The starting design was an 89-residue helical minibinder directed at a co-chaperone DjlA N-terminal domain-containing protein from Alteromonadaceae.

Target sequence: MITKLKSWLQDNLKQQPENDNALELDLATAVLYCEVIRADNELDKQEQDLMQSMLVSQFQISEQQARELIHSSGDEAKHAADLVSFTRLVNERCDAQQKNLILENLWQLAYADDHLDPHEEHIIRRIADLLYLPHSQFIQAKLKVQENLDS

Starting binder: SLVAKIVSRLRLLANALKDVFSEAERSVLREFAEAFKENGGNAEESEESVIEILERKKKKKKLSKKFLVFIKIILRQLLRRLRREEESQ

Computed backbone of the complex, before any changes:
Amino acid sequence: MITKLKSWLQDNLKQQPENDNALELDLATAVLYCEVIRADNELDKQEQDLMQSMLVSQFQISEQQARELIHSSGDEAKHAADLVSFTRLVNERCDAQQKNLILENLWQLAYADDHLDPHEEHIIRRIADLLYLPHSQFIQAKLKVQENLDS
Amino acid sequence: SLVAKIVSRLRLLANALKDVFSEAERSVLREFAEAFKENGGNAEESEESVIEILERKKKKKKLSKKFLVFIKIILRQLLRRLRREEESQ
Repeated sequence: MITKLKSWLQDNLKQQPENDNALELDLATAVLYCEVIRADNELDKQEQDLMQSMLVSQFQISEQQARELIHSSGDEAKHAADLVSFTRLVNERCDAQQKNLILENLWQLAYADDHLDPHEEHIIRRIADLLYLPHSQFIQAKLKVQENLDS
Repeated sequence: SLVAKIVSRLRLLANALKDVFSEAERSVLREFAEAFKENGGNAEESEESVIEILERKKKKKKLSKKFLVFIKIILRQLLRRLRREEESQ
């Protein structure tokens, strides 16, 4: 579970702050990469419809209430907290060049399927904002990755 | 040692990512951990081993494109740290 990885990383980064924590920092950035991957891996329509139908029958609620439960279970708040927590760790430990590399890696992940999902773009924008990267750099990184796809 | 840390972190990552990646993808991370362990942290030998694992697994079409990008990013970081450790001694 990614929550356990997050807790482990936060504990270990705080317990050993002075020595080379490069591998732990690399794993912390992996959490950010996973948030973009998760955006692409959300349940498909058939799985959502099945879950909705089960909730309707089990709890005797409307289809709209079941869909709201599926989308408002607190997962968005939890993922938002993860973004804040791990970007703070990155800001504490990374310089501007390292942050730009993270941003480029996020775009590479989003374009892995040769298709950009708007939800993925939204998550990358939030990460870039939390890393204090200007919009011009957000766009430049996107364009650089797109150029590599045209090769 | 750096090698022991890499092995431990790859195994931890494989266990932690079951909500993100399939078992086949997570097993690639475990095979990478074993390759780093067997090669004793030699960067070039480890790189050759992990490339061979990737090429073999890609032929079976069990790996998503997002996983392939993810693992290339992680491996590049790990191999760079091994090379830096070798040069600093």

Structures and binding outcomes alike were computed, not measured. The binder's helix 1 lay against the target's Leu5, Trp8, Leu23 and Leu27, and the following loop reached Cys34 and Ile37. Binder helix 4 ran across the target from Asp26 to Ala112 and Glu120.

## Round 1: L2F + Q77M

In the L2F + Q77M variant, the predicted hold on the target was essentially unchanged. Phe2 rested more fully on the target's Leu23 than leucine had, and Met77 lay against the target's Asp26, as glutamine had. Neither swap was kept.

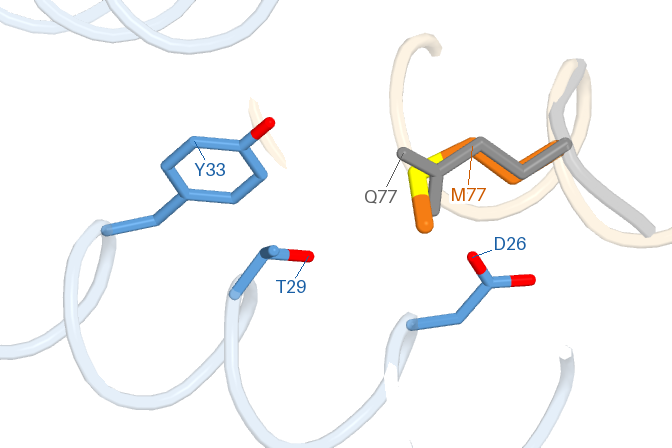
Q77M beside the target's Asp26, Thr29 and Tyr33, with the old side chain gray, the new one orange and target residues blue. Here and below, any dashes link polar atoms that lie close in one sampled model; the text follows the consensus of the predictions, so the two can differ.

## Round 2: R9L + I53V

In the model, R9L + I53V appeared to leave the binder better at binding, and the variant became the running best. Leu9 gave up arginine's salt bridge to the target's Glu24 but stayed against Leu27, a nonpolar neighbor that plausibly suits leucine. Position 53, in helix 3, had no lasting target contact either way, though its contribution was not isolated. Binder Lys5 and Lys18 also reached the target's Asp20 and Met1, respectively.

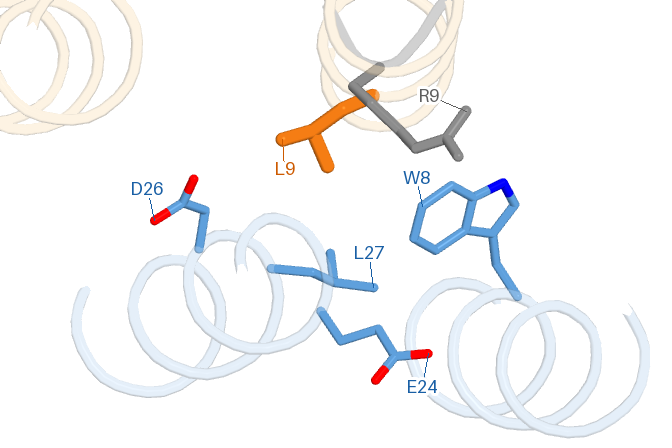
R9L with the target's Trp8, Glu24, Asp26 and Leu27.

## Round 3: L2F + I74V

L2F + I74V seemed to lower predicted affinity and was dropped. Position 2 still met the target's Leu23. In helix 4, Ile74 had touched the target's Ala30 and Tyr33, whereas the shorter valine only grazed Ala30. Round 1 had tolerated L2F, which tentatively pointed to I74V.

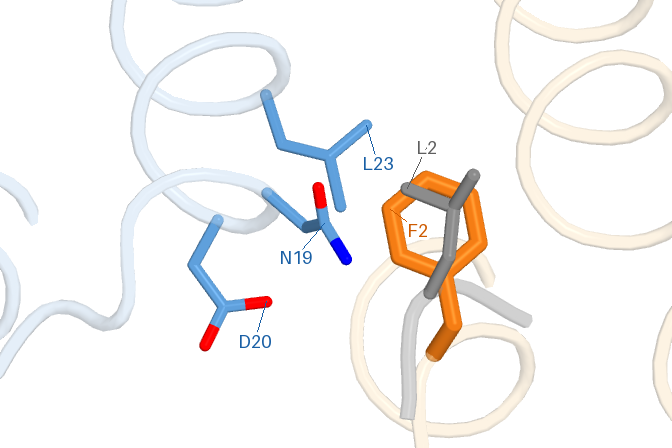
L2F with the target's Asn19, Asp20 and Leu23.

## Round 4: K18E + Q77M

Carrying K18E + Q77M, the binder was predicted to bind worse than the running best. Glu18, in the loop, lost lysine's contact with the target's Met1. Gln77 had by now formed a hydrogen bond to the target's Asp26, which methionine's side chain could not replace. Either loss may have mattered.

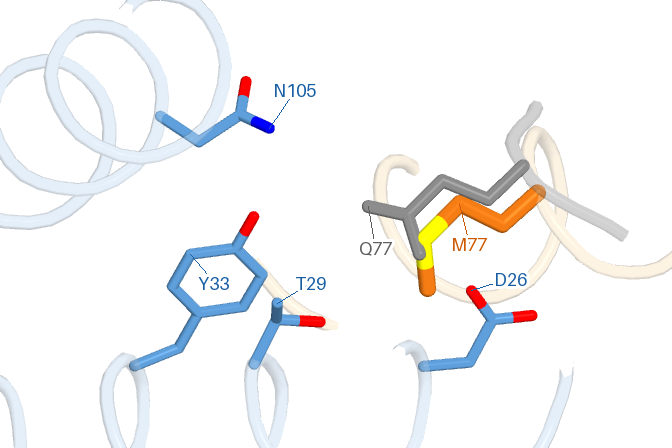
Q77M with the target's Asp26, Thr29, Tyr33 and Asn105.

## Round 5: K65V + V69Y

With K65V + V69Y, computed binding deteriorated sharply. Val65 kept lysine's contact with the target's Ala112. Val69 had nestled among the target's Gln108, Leu109 and Ala112, but tyrosine missed Leu109, suggesting that the ring was too large for the site.

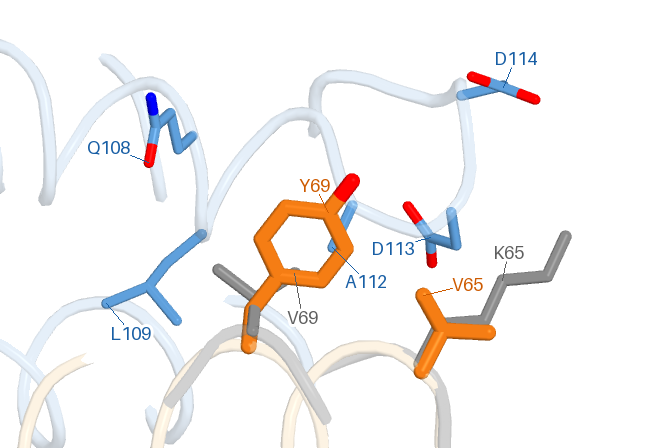
V69Y + K65V with the target's Gln108, Leu109, Ala112, Asp113 and Asp114.

## Round 6: K18T + R81Q

The K18T + R81Q variant had a weaker predicted hold. Thr18 did not reach the target's Met1. Arg81 had formed a salt bridge with the target's Asp26 and a hydrogen bond to the Ala22 backbone. The shorter, neutral glutamine only brushed this patch, a plausible cost.

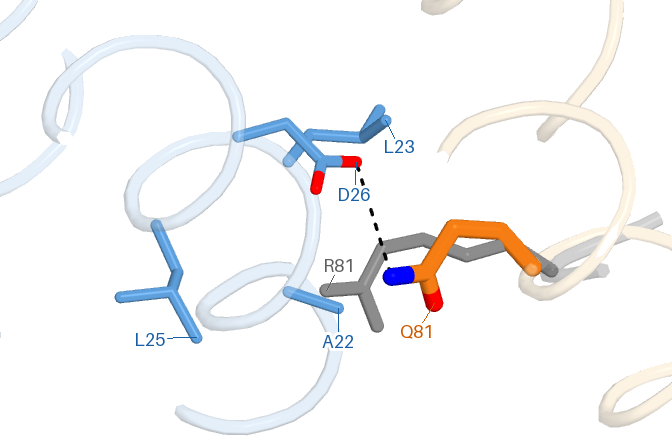
R81Q with the target's Ala22, Leu23, Leu25 and Asp26.

## Round 7: K5A + I74L

K5A + I74L appeared to leave modelled binding about the same and was not adopted. Ala5 stayed against the target's Leu23 but lost the salt bridge to Asp20, while Leu74 lost the target's Ala30 and Tyr33. Binder Leu13 picked up Ala30, perhaps compensating. Lost contacts at position 74 therefore did not by themselves explain round 3.

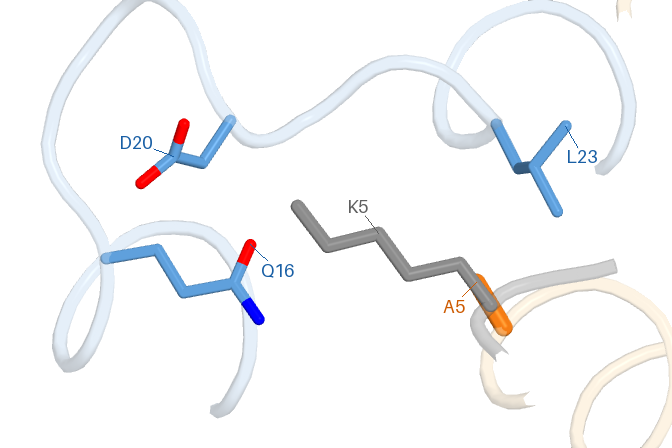
K5A with the target's Gln16, Asp20 and Leu23.

## Round 8: K18R + K66S

K18R + K66S seemed to leave predicted affinity far lower, and the binder could not be placed reliably. Lys66 had lain along the target's Ile37, Asp40, Ala112 and Asp113, hydrogen-bonded to the Leu109 and Ala110 backbone, and paired with Glu120. Serine lacks both the reach and the charge for this acidic pocket, making it a likelier cause than the conservative loop swap.

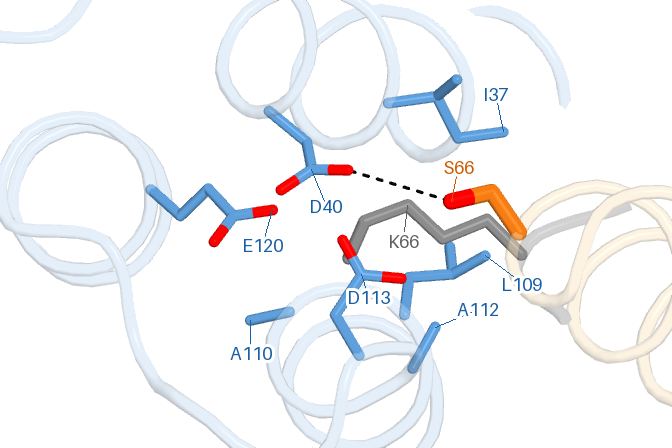
K66S with the target's Ile37, Asp40, Leu109, Ala110, Ala112, Asp113 and Glu120.

## Round 9: V69L + L78I

Carrying V69L + L78I, the binder was expected to bind far worse than the running best. Leu69 kept the target's Gln108 and Leu109 but lost Ala112, and Ile78 gave up faint contacts with the target's Leu23 and Asp26. As in round 5, a larger residue at 69 seemed to fit poorly, although neither round isolated it.

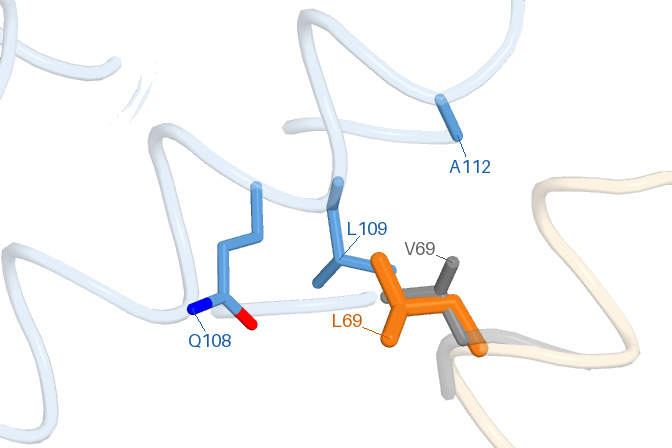
V69L with the target's Gln108, Leu109 and Ala112.

## Round 10: F70E + I74V

Predicted binding fell steeply with F70E + I74V, and no dependable binding arrangement emerged. Phe70 had covered the target's Ala30, Tyr33, Cys34 and Ile37. Glutamate would put a charge on this largely nonpolar surface, which probably compounded any cost of shortening Ile74.

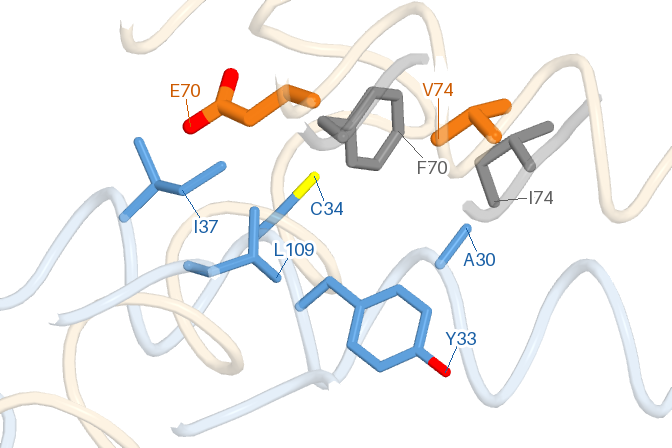
F70E + I74V laid onto the earlier design's pose, with the target's Ala30, Tyr33, Cys34, Ile37 and Leu109.

## Round 11: L13A + K18E

In the L13A + K18E variant, the computed hold was weaker. Leu13 in helix 1 had rested on the target's Leu5, which alanine scarcely reached, and Glu18 again missed the target's Met1. Reduced nonpolar contact may have been responsible, but the swaps could not be separated.

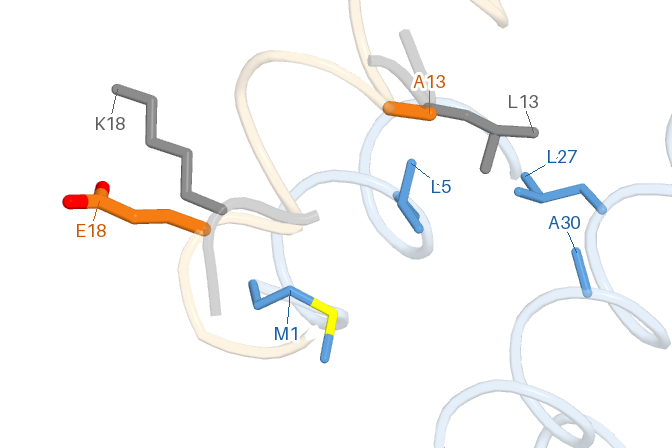
L13A + K18E with the target's Met1, Leu5, Leu27 and Ala30.

## Round 12: K18R + K66D

In the model, K18R + K66D left the binder far worse at binding, with no trustworthy placement. Aspartate at 66 would bring a negative charge toward the target's Asp40, Asp113 and Glu120, where lysine had been complementary. K18R was again present, so its share remained unknown.

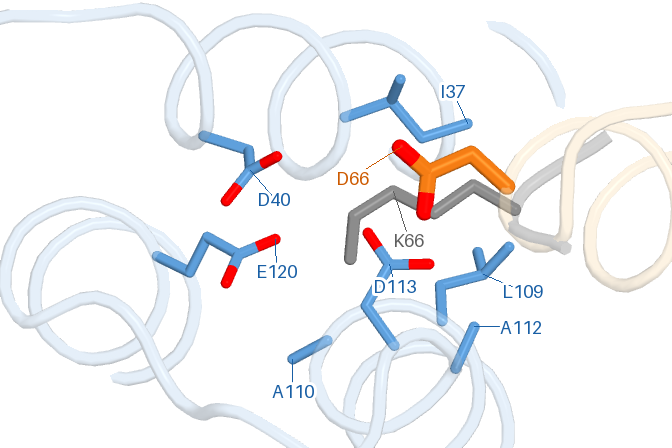
K66D laid onto the earlier design's pose, with the target's Ile37, Asp40, Leu109, Ala110, Ala112, Asp113 and Glu120.

## Round 13: A16G + F70M

A16G + F70M seemed to leave predicted affinity much lower. Gly16 lost alanine's contact with the target's Leu5 and may have loosened helix 1. Met70 kept the target's Tyr33 and Ile37 but not Ala30 or Cys34, and binder Ile73 and Ile74 also lost contacts. Together with round 10, this suggested that the patch needed a broad ring as well as nonpolar character.

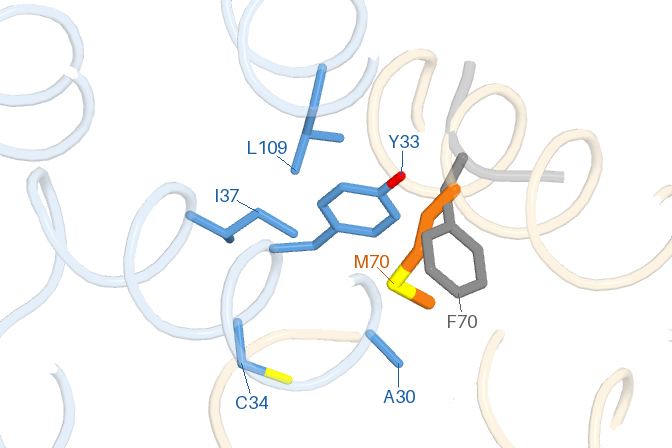
F70M with the target's Ala30, Tyr33, Cys34, Ile37 and Leu109.

## Round 14: K5R + L17F

Carrying K5R + L17F, the binder was predicted to bind better, and it became the running best. Arg5 kept the target's Leu23 and exchanged the Asp20 salt bridge for contact with Gln16. In the loop, Leu17 had met only the target's Cys34, whereas phenylalanine also reached Met1 and Val31. This wider nonpolar coverage was a plausible, though not isolated, source of the gain. Binder Ser8 acquired a hydrogen bond to the target's Trp8, and Lys18 left Met1, so that contact appeared dispensable here.

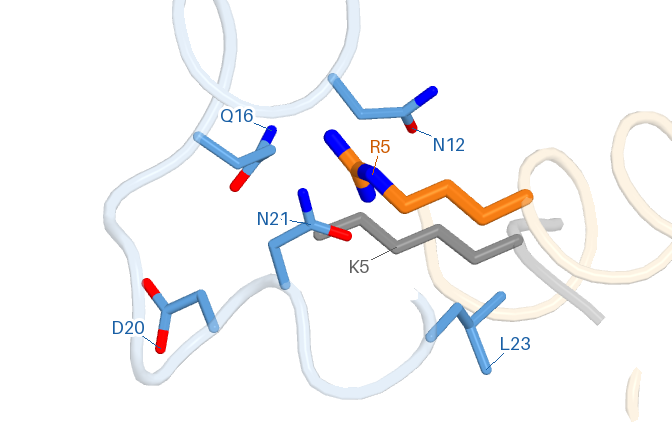
K5R with the target's Asn12, Gln16, Asp20, Asn21 and Leu23.

## Round 15: S8F + K66W

With S8F + K66W, modelled binding dropped far below the running best, and the binder's position became uncertain. Phe8 could not offer serine's hydrogen bond to the target's Trp8. Tryptophan at 66 was bulky and uncharged where lysine had paired with the target's Asp113 and Glu120. Placement had now failed with every Lys66 replacement, including one without K18R.

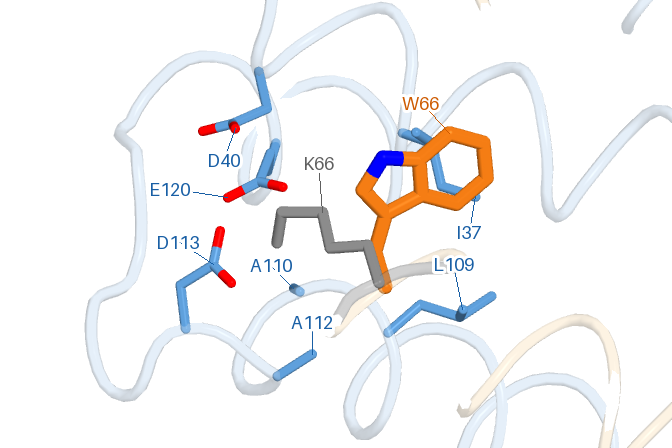
K66W laid onto the earlier design's pose, with the target's Ile37, Asp40, Leu109, Ala110, Ala112, Asp113 and Glu120.

## Round 16: S8L + I73M

The S8L + I73M variant had a far weaker predicted hold. Leu8 lost the hydrogen bond and only skimmed the target's Trp8, while binder Leu9 slipped off the same ring. Met73 kept isoleucine's contacts with the target's Tyr33, Asn105 and Leu109 and added Gln108. The contacts thus pointed toward position 8, without clearing I73M.

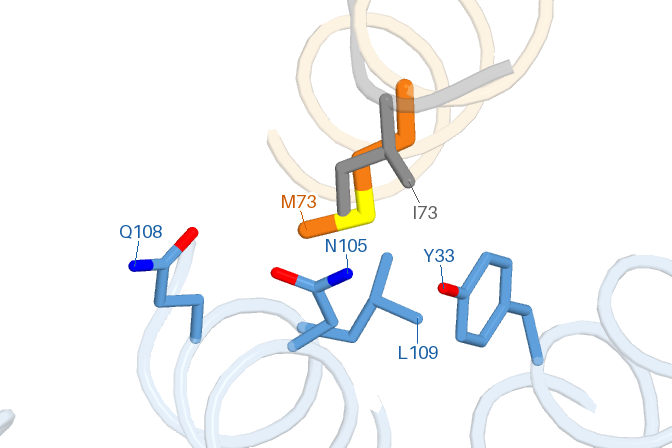
I73M with the target's Tyr33, Asn105, Gln108 and Leu109.

## The final design

The best design overall came from round 14 and carried K5R + R9L + L17F + I53V. It was predicted to bind far better than the start, with a confidently modelled interface.

Final binder: SLVARIVSLLRLLANAFKDVFSEAERSVLREFAEAFKENGGNAEESEESVIEVLERKKKKKKLSKKFLVFIKIILRQLLRRLRREEESQ

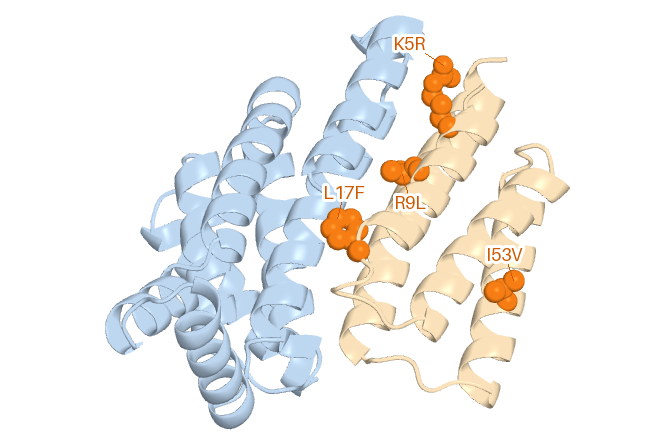
The final complex, with the target pale blue, the binder pale orange and side chains that differ from the start as orange spheres.

## What the target wants

Swaps were always paired, so these preferences are inferences. In binder helix 4, the predictions favored lysine at 66 for the target's pocket around Asp113 and Glu120, compact valine at 69 against Leu109 and Ala112, and phenylalanine at 70 across Ala30, Tyr33, Cys34 and Ile37. They also leaned toward keeping Gln77 and Arg81 as polar partners for the target's Asp26.

In helix 1 and the loop, they favored a small hydrogen-bonding residue at 8 beside the target's Trp8, leucine at 9 and 13 near Leu27 and Ala30, and phenylalanine at 17 over Met1, Val31 and Cys34. The binder's salt bridges to Asp20 and Glu24 appeared expendable. The predictions argued against replacing Lys66, enlarging Val69, removing the Phe70 ring or putting a bulky nonpolar side chain at position 8.